# Fitting a minibinder to ribosomal protein L7A

The binder covers a patch of large subunit ribosomal protein L7A made up of a helix, a neighbouring strand and nearby loops, where charged and hydrophobic side chains lie close together. The binder is a helical protein of 90 residues. Nothing here is measured: all structures and effects on binding are a model's predictions.

Target sequence: MHRLKQEPKVIGTKQTIRALDKGIAETLFVAKNAQKQVTLRALELAERQGIDVVFVDTMEELAKACEVEVETATAALIKN

Starting binder: SNKGKKEEDEDVSEAEVDEAYYIFLRKLRKKGFKGAAKYLKKLSKKKRKALAKLFKEFMKRMGKSKDYYPKWAKFLLKNKDKIIALMLNQ

Predicted structure:
């Protein structure tokens, strides 16, 4: 979670999926209380690519870690 | 209206199973079969069976895809039966 504040990242499911598709994602963060239909594609891509997945308890907690005001279902750290 | 319990009949929540599953995959990727087995020993038999179910389902979806198979995905497919056995035989 500390890394989300200080490292390059994308925030939100569409941006996260794009980063995973481009192969530039290093770590995927997923809120446990997000709807499955929202997070399933990102999880599938991470699983195929061997991307680490870190679960965060709530979308509010993930938003706080990303320093944004909007509930956040997924985020990803970007490779250097 | 509903059954005596609204929740699933399992002792383990879906969110906990999902979290454990992705931790298992990370351990397998970073620490190999030995590290993954060490993690699995910390889990209940019920949770390990749930992980095996998730893994089987994911392997089915991936096996039906005609898309790109990264090196990691090929590893999982090649070792599918070994990984399932690892989960179930702790």
């Amino acid at each position: 979670m500390h890394r989300l504040k200080q490292e390059p990242k994308v925030i939100g499911t569409k941006q996260t999926i794009r980063a995973l598709d481009k192969g530039i994602a290093e770590t995927l963060f997923v809120a446990k209380n997000a709807q499955k239909q929202v997070t399933l594609r990102a999880l599938e891509l991470a699983e195929r690519q061997g991307i680490d997945v870190v679960f965060v308890d709530t979308m509010e907690e993930l938003a706080k870690a990303c320093e944004v005001e909007v509930e956040t279902a997924t985020a990803a750290l970007i490779k250097n | 209206s509903n059954k005596g319990k609204k929740e699933e009949d399992e002792d383990v929540s879906e969110a906990e199973v999902d979290e454990a599953y992705y931790i298992f995959l990370r351990k397998l990727r970073k620490k190999g079969f030995k590290g993954a087995a060490k993690y699995l020993k910390k889990l209940s038999k019920k949770k390990r069976k749930a992980l095996a179910k998730l893994f089987k389902e994911f392997m089915k979806r991936m096996g039906k895809s005609k898309d790109y198979y990264p090196k990691w995905a090929k590893f999982l497919l090649k070792n599918k039966d070994k990984i399932i056995a690892l989960m179930l035989n702790q």

Each round makes one mutation in the binder and compares the result with the parent sequence, the best design so far.

## Around the target's helix

Problem 1. Is F58->H, in binder helix 3, predicted to strengthen or weaken binding?

Solution. It is predicted to strengthen it greatly. F58 lies against target E47 and R48. Histidine gives up R48 but stays against E47 and hydrogen bonds to it, while binder M62 also gains contact with E47. A polar ring probably suits this carboxylate better than a purely hydrophobic one. H58 joins the parent sequence.

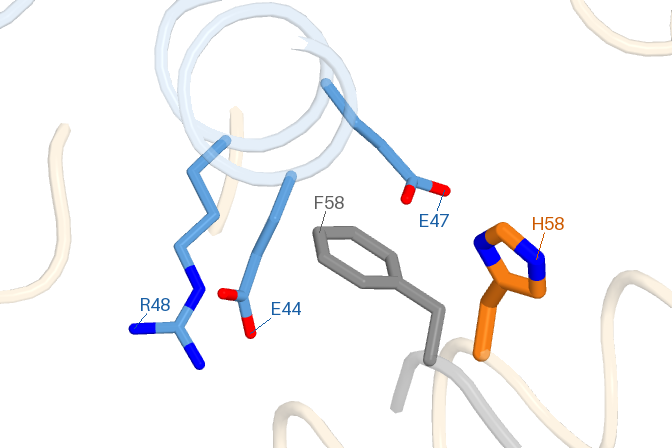
F58->H beside target E44, E47 and R48, with the old side chain gray, the new one orange and target residues blue. These views use one predicted model apiece and draw its polar contacts as dashes; the text goes by what most predictions agree on, which may be fewer bonds.

Problem 2. Is predicted binding preserved with L76->V, in helix 4?

Solution. No, it is sharply reduced, and the model finds no reliable placement for the binder. L76 only grazes target E47, so its contacts do not explain the loss. Shorter, branched valine may disturb the binder's own packing. L76 stays.

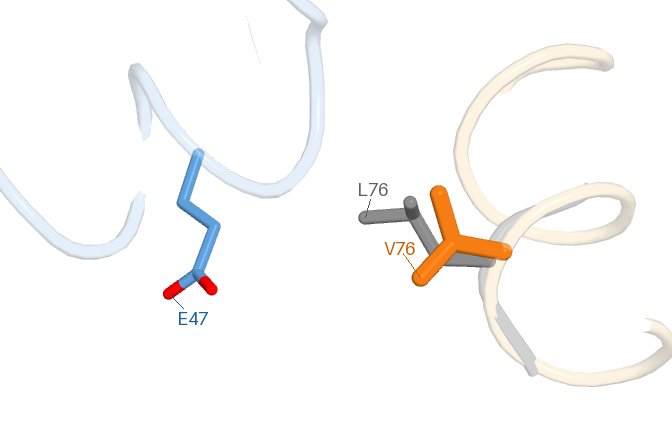
L76->V near target E47, with the variant laid onto the parent's pose.

Problem 3. What happens to predicted binding when the binder carries D67->E, in the loop between helices 3 and 4?

Solution. It probably improves. D67 has no lasting contact with the target, whereas glutamate forms salt bridges with target R41 and R48, plus a backbone hydrogen bond to R48. Its extra methylene plausibly brings the charge within reach, though a changed loop shape could also contribute. E67 is carried forward.

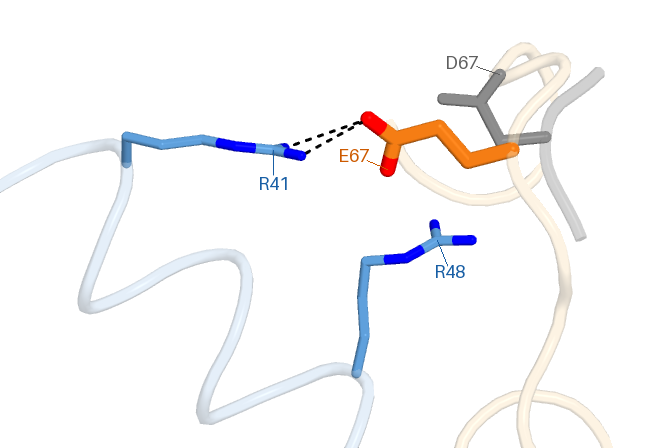
D67->E with target R41 and R48.

Problem 4. Does Y22->M, in helix 1, show enhanced predicted affinity over the parent sequence?

Solution. No, it is diminished. Y22 rests on target L43, V53 and F55, a hydrophobic patch spanning helix and strand. Methionine keeps V53 and F55 but trades L43 for E47. A broad ring seems to cover this patch better than a slender chain. Y22 stays.

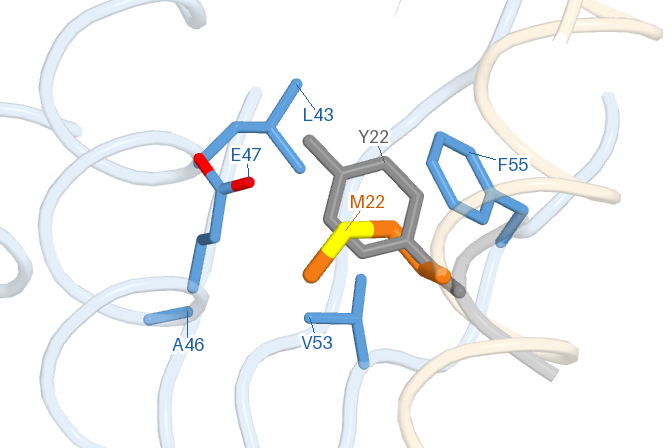
Y22->M among target L43, A46, E47, V53 and F55.

Problem 5. If the parent sequence acquires E67->G in the loop, which way would predicted binding move?

Solution. Probably nowhere; it stays about flat. Glycine loses both salt bridges, to target R41 and R48, and the backbone hydrogen bond, while binder P70 gains contact with R48. The bridges therefore look dispensable, perhaps because a more flexible loop compensates. E67 is retained.

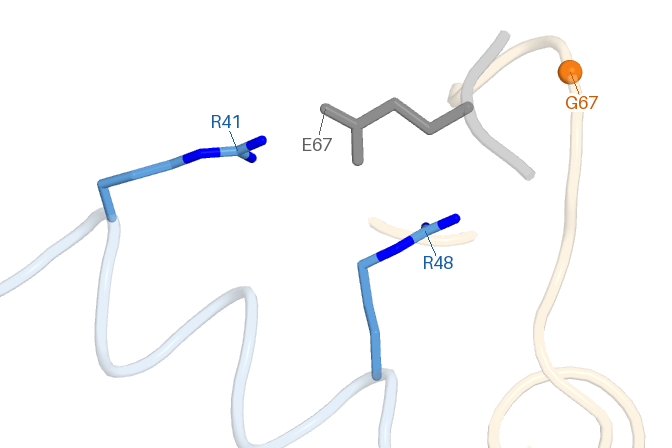
E67->G with target R41 and R48.

## The end of the target's helix and the following loop

Problem 6. Is L25->R, in helix 1, predicted to strengthen or weaken binding?

Solution. It is predicted to weaken it severely, leaving the binder's position uncertain. L25 sits against target E47. Arginine might seem a natural partner for that acid, but a long, charged side chain probably fits poorly in the space leucine fills. L25 stays.

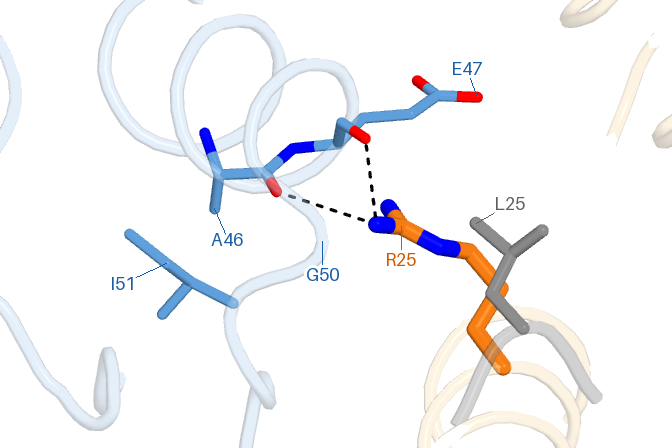
L25->R near target A46, E47, G50 and I51.

Problem 7. Is predicted binding preserved with K30->L, in helix 1?

Solution. No, it falls steeply, and no dependable complex emerges. K30 forms a salt bridge with target D52, which leucine cannot replace. Binder R29 also pairs with D52, but that is apparently not enough. K30 stays.

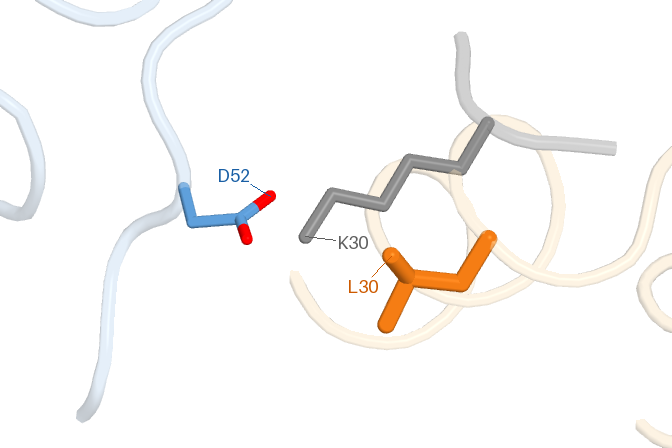
K30->L beside target D52.

Problem 8. What happens to predicted binding when the binder carries W72->H, in helix 4?

Solution. It probably deteriorates badly; the model cannot settle on an arrangement. W72 hydrogen bonds to the backbone of target E47 and lies over Q49 and G50. Histidine can also donate a hydrogen bond, but its smaller ring likely cannot both reach that backbone and cover the same surface. W72 stays.

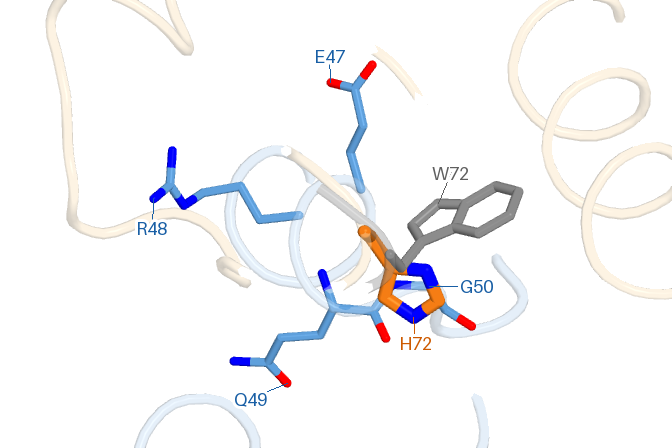
W72->H laid onto the parent's pose, with target E47, R48, Q49 and G50.

Problem 9. Does W72->E, at the same position, show enhanced predicted affinity over the parent sequence?

Solution. No, it is greatly diminished, with no trustworthy docking. Glutamate has neither the ring that covers target Q49 and G50 nor a side-chain donor for the E47 backbone. Its negative charge may also be unwelcome among the carbonyls ending that helix. The mutation is dropped.

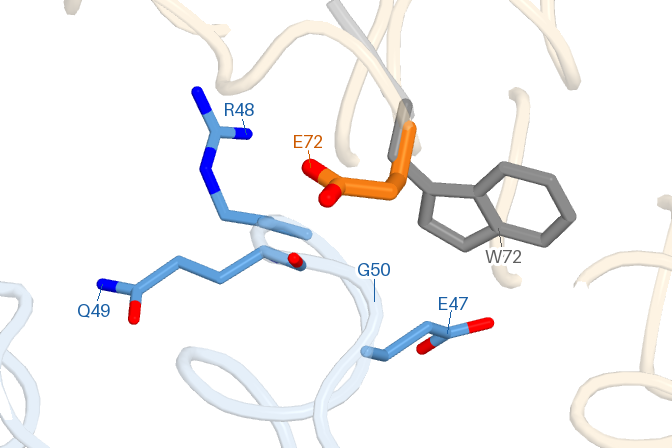
W72->E laid onto the parent's pose, with target E47, R48, Q49 and G50.

## Along the target's helix and strand

Problem 10. If the parent sequence acquires M62->L in helix 3, which way would predicted binding move?

Solution. Most likely far downward, and the binding geometry becomes unclear. M62 nestles against target E47 and R48. Leucine is similarly hydrophobic, so shape is the likely problem: unbranched methionine can bend along these side chains in ways leucine cannot. M62 stays.

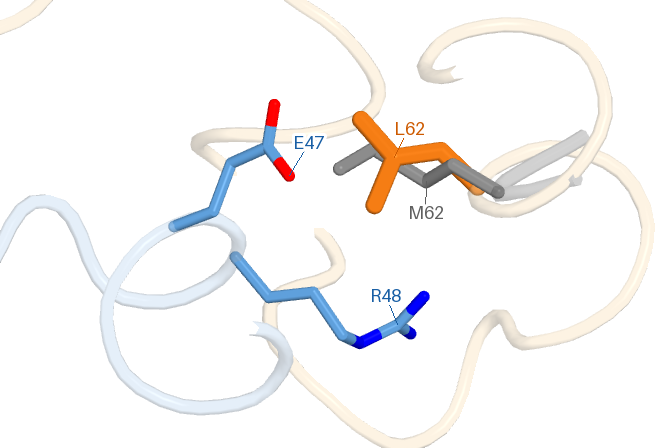
M62->L laid onto the parent's pose, with target E47 and R48.

Problem 11. Is H58->Y, in helix 3, predicted to strengthen or weaken binding?

Solution. It is predicted to weaken it greatly. Tyrosine still touches target E47 and reaches L40, but the hydrogen bond to E47 disappears. Elsewhere, binder D18 gains contact with target F55 and binder Y22 hydrogen bonds to the backbone of target L43, while binder M62 loses target E47 and binder P70 loses target Q49.

The larger ring seems to shift the interface. Both phenylalanine and tyrosine lack histidine's hydrogen bond and fare much worse, suggesting a need for a compact donor. H58 stays.

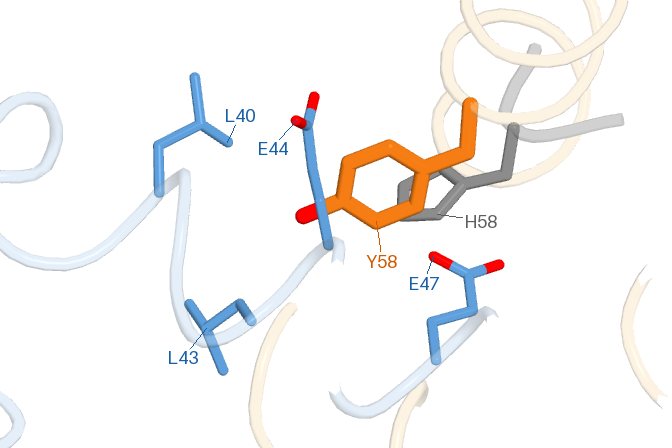
H58->Y with target L40, L43, E44 and E47.

Problem 12. Is predicted binding preserved with E19->K, in helix 1?

Solution. No, it is heavily reduced, and the model is unsure where the binder sits. E19 forms a salt bridge with target K32 and leans on target F55. Reversing the charge probably turns attraction to K32 into repulsion. E19 stays.

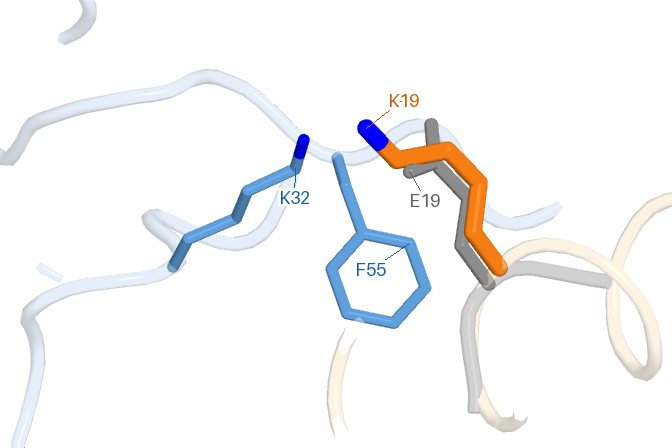
E19->K laid onto the parent's pose, with target K32 and F55.

Problem 13. What happens to predicted binding when the binder carries L25->V, in helix 1?

Solution. It probably deteriorates, though less than with arginine. Valine no longer keeps up leucine's contact with target E47, presumably because it is too short. Together, the two mutations suggest that this position needs both hydrophobicity and the right length. L25 stays.

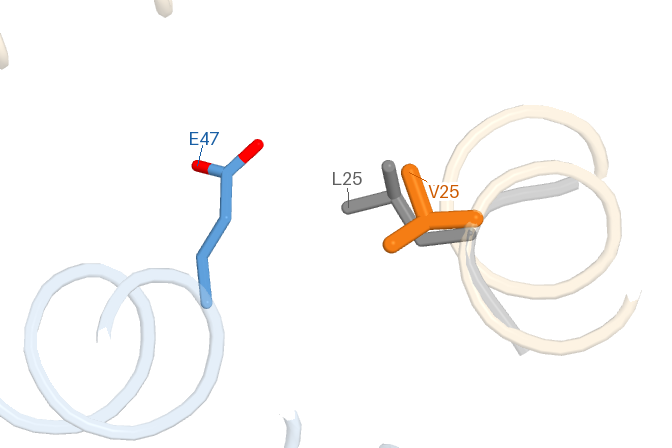
L25->V beside target E47.

## Beside the target's arginines

Problem 14. Does A73->M, in helix 4, show enhanced predicted affinity over the parent sequence?

Solution. No, it is strongly diminished, and no convincing complex forms in the model. A73 sits against target R48, and their backbones share a hydrogen bond. Such a close approach probably leaves no room for methionine. A73 stays.

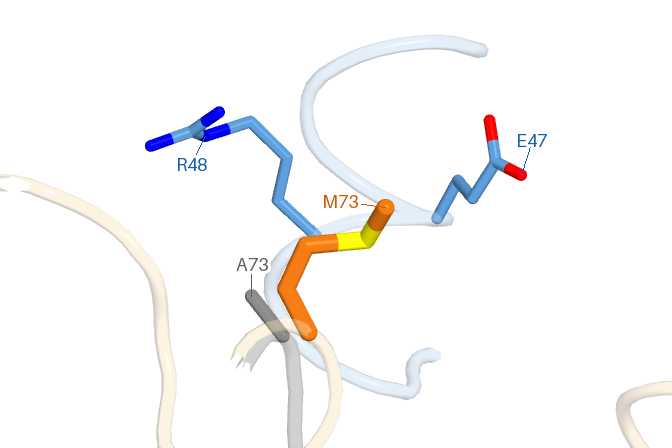
A73->M laid onto the parent's pose, with target E47 and R48.

Problem 15. If the parent sequence acquires E67->I in the loop, which way would predicted binding move?

Solution. Most likely steeply downward, with no reliable placement. Isoleucine cannot form salt bridges with target R41 and R48, but neither can glycine, which is tolerated. A likelier cause is that a bulky, hydrophobic side chain branched near the backbone restricts the loop or sits badly beside the arginines. E67 stays.

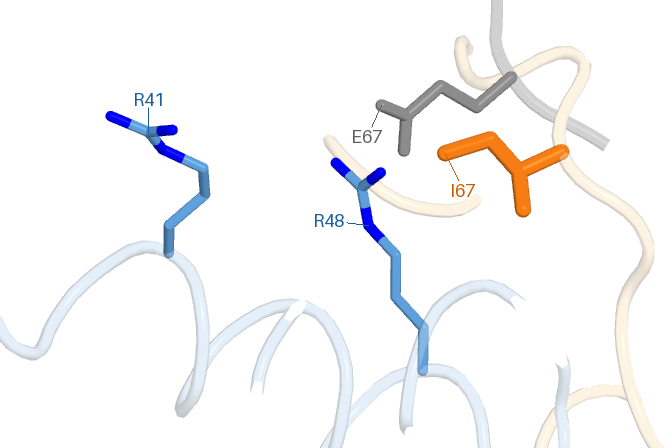
E67->I with target R41 and R48.

Problem 16. Is Y69->R, in the same loop, predicted to strengthen or weaken binding?

Solution. It is predicted to strengthen it. Tyrosine and arginine each make only glancing contact with target R48, so the contacts do not account for the gain. An effect on the loop itself is possible. R69 joins the parent sequence.

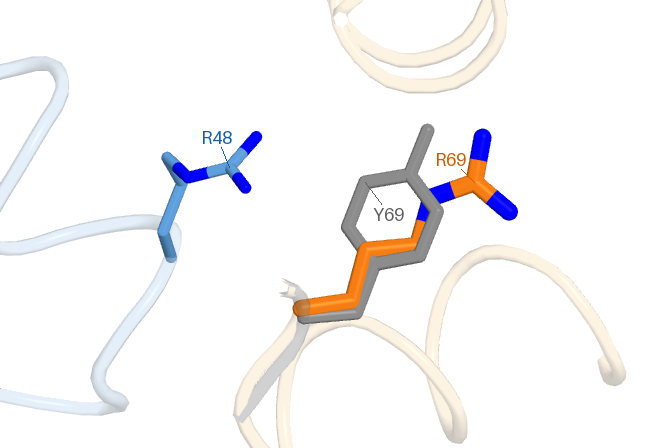
Y69->R near target R48.

Problem 17. Is predicted binding preserved with W72->R, in helix 4?

Solution. No, it drops sharply, and the binder's orientation is unresolved. Arginine is large and can donate hydrogen bonds, yet it probably cannot reproduce the rigid ring that covers target Q49 and G50 while bonding to the E47 backbone. With histidine and glutamate also faring badly, tryptophan's shape appears to matter more than charge. W72 stays.

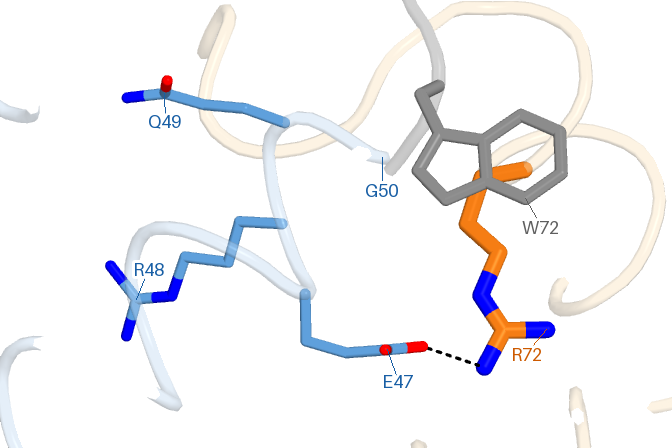
W72->R with target E47, R48, Q49 and G50.

## The resulting complex

The best design carries F58->H, D67->E and Y69->R. It is predicted to bind far better than the starting binder, and its interface is modelled with confidence.

Final binder: SNKGKKEEDEDVSEAEVDEAYYIFLRKLRKKGFKGAAKYLKKLSKKKRKALAKLFKEHMKRMGKSKEYRPKWAKFLLKNKDKIIALMLNQ

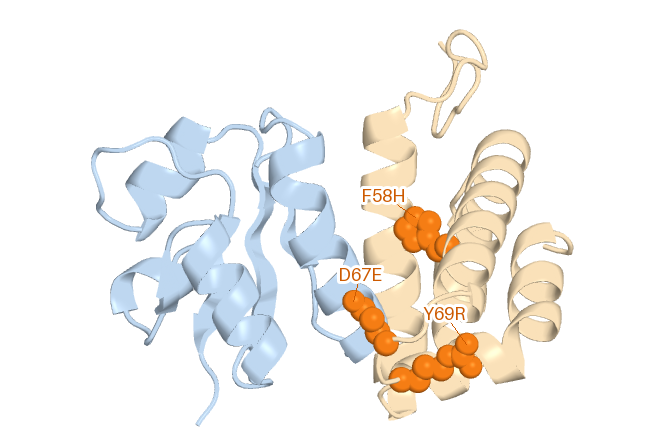
The whole final complex, with the target pale blue, the binder pale orange and the side chains that differ from the start as orange spheres.

## What this target wants from a binder

The predictions favor a close fit around target E47 and R48 and the turn that follows. On the binder, this means a compact hydrogen-bonding ring at H58, a leucine-sized hydrophobic side chain at L25, a flexible unbranched one at M62 and a small one at A73. W72 supplies a broad ring with a donor for the target's backbone. Binder Y22 covers the hydrophobic patch of target L43, V53 and F55, where its ring is preferred to methionine.

Around this centre, the predictions favor complementary charges: binder E19 opposite target K32, and binder K30 opposite target D52. Binder E14 and D18 also pair with target K36, and binder Y21 hydrogen bonds to target E47, though no round tests these. The binder's loop has some latitude, accepting glutamate or glycine at 67 and favoring arginine over tyrosine at 69.

The changes to avoid, by these predictions, are reversing the charge at binder position 19 or removing it at 30, adding bulk at 58 or 73, placing arginine at 25 or isoleucine at 67, and replacing W72. Even the mild-looking L25->V, M62->L and L76->V are disfavored, so similar chemistry is no guarantee of a similar fit.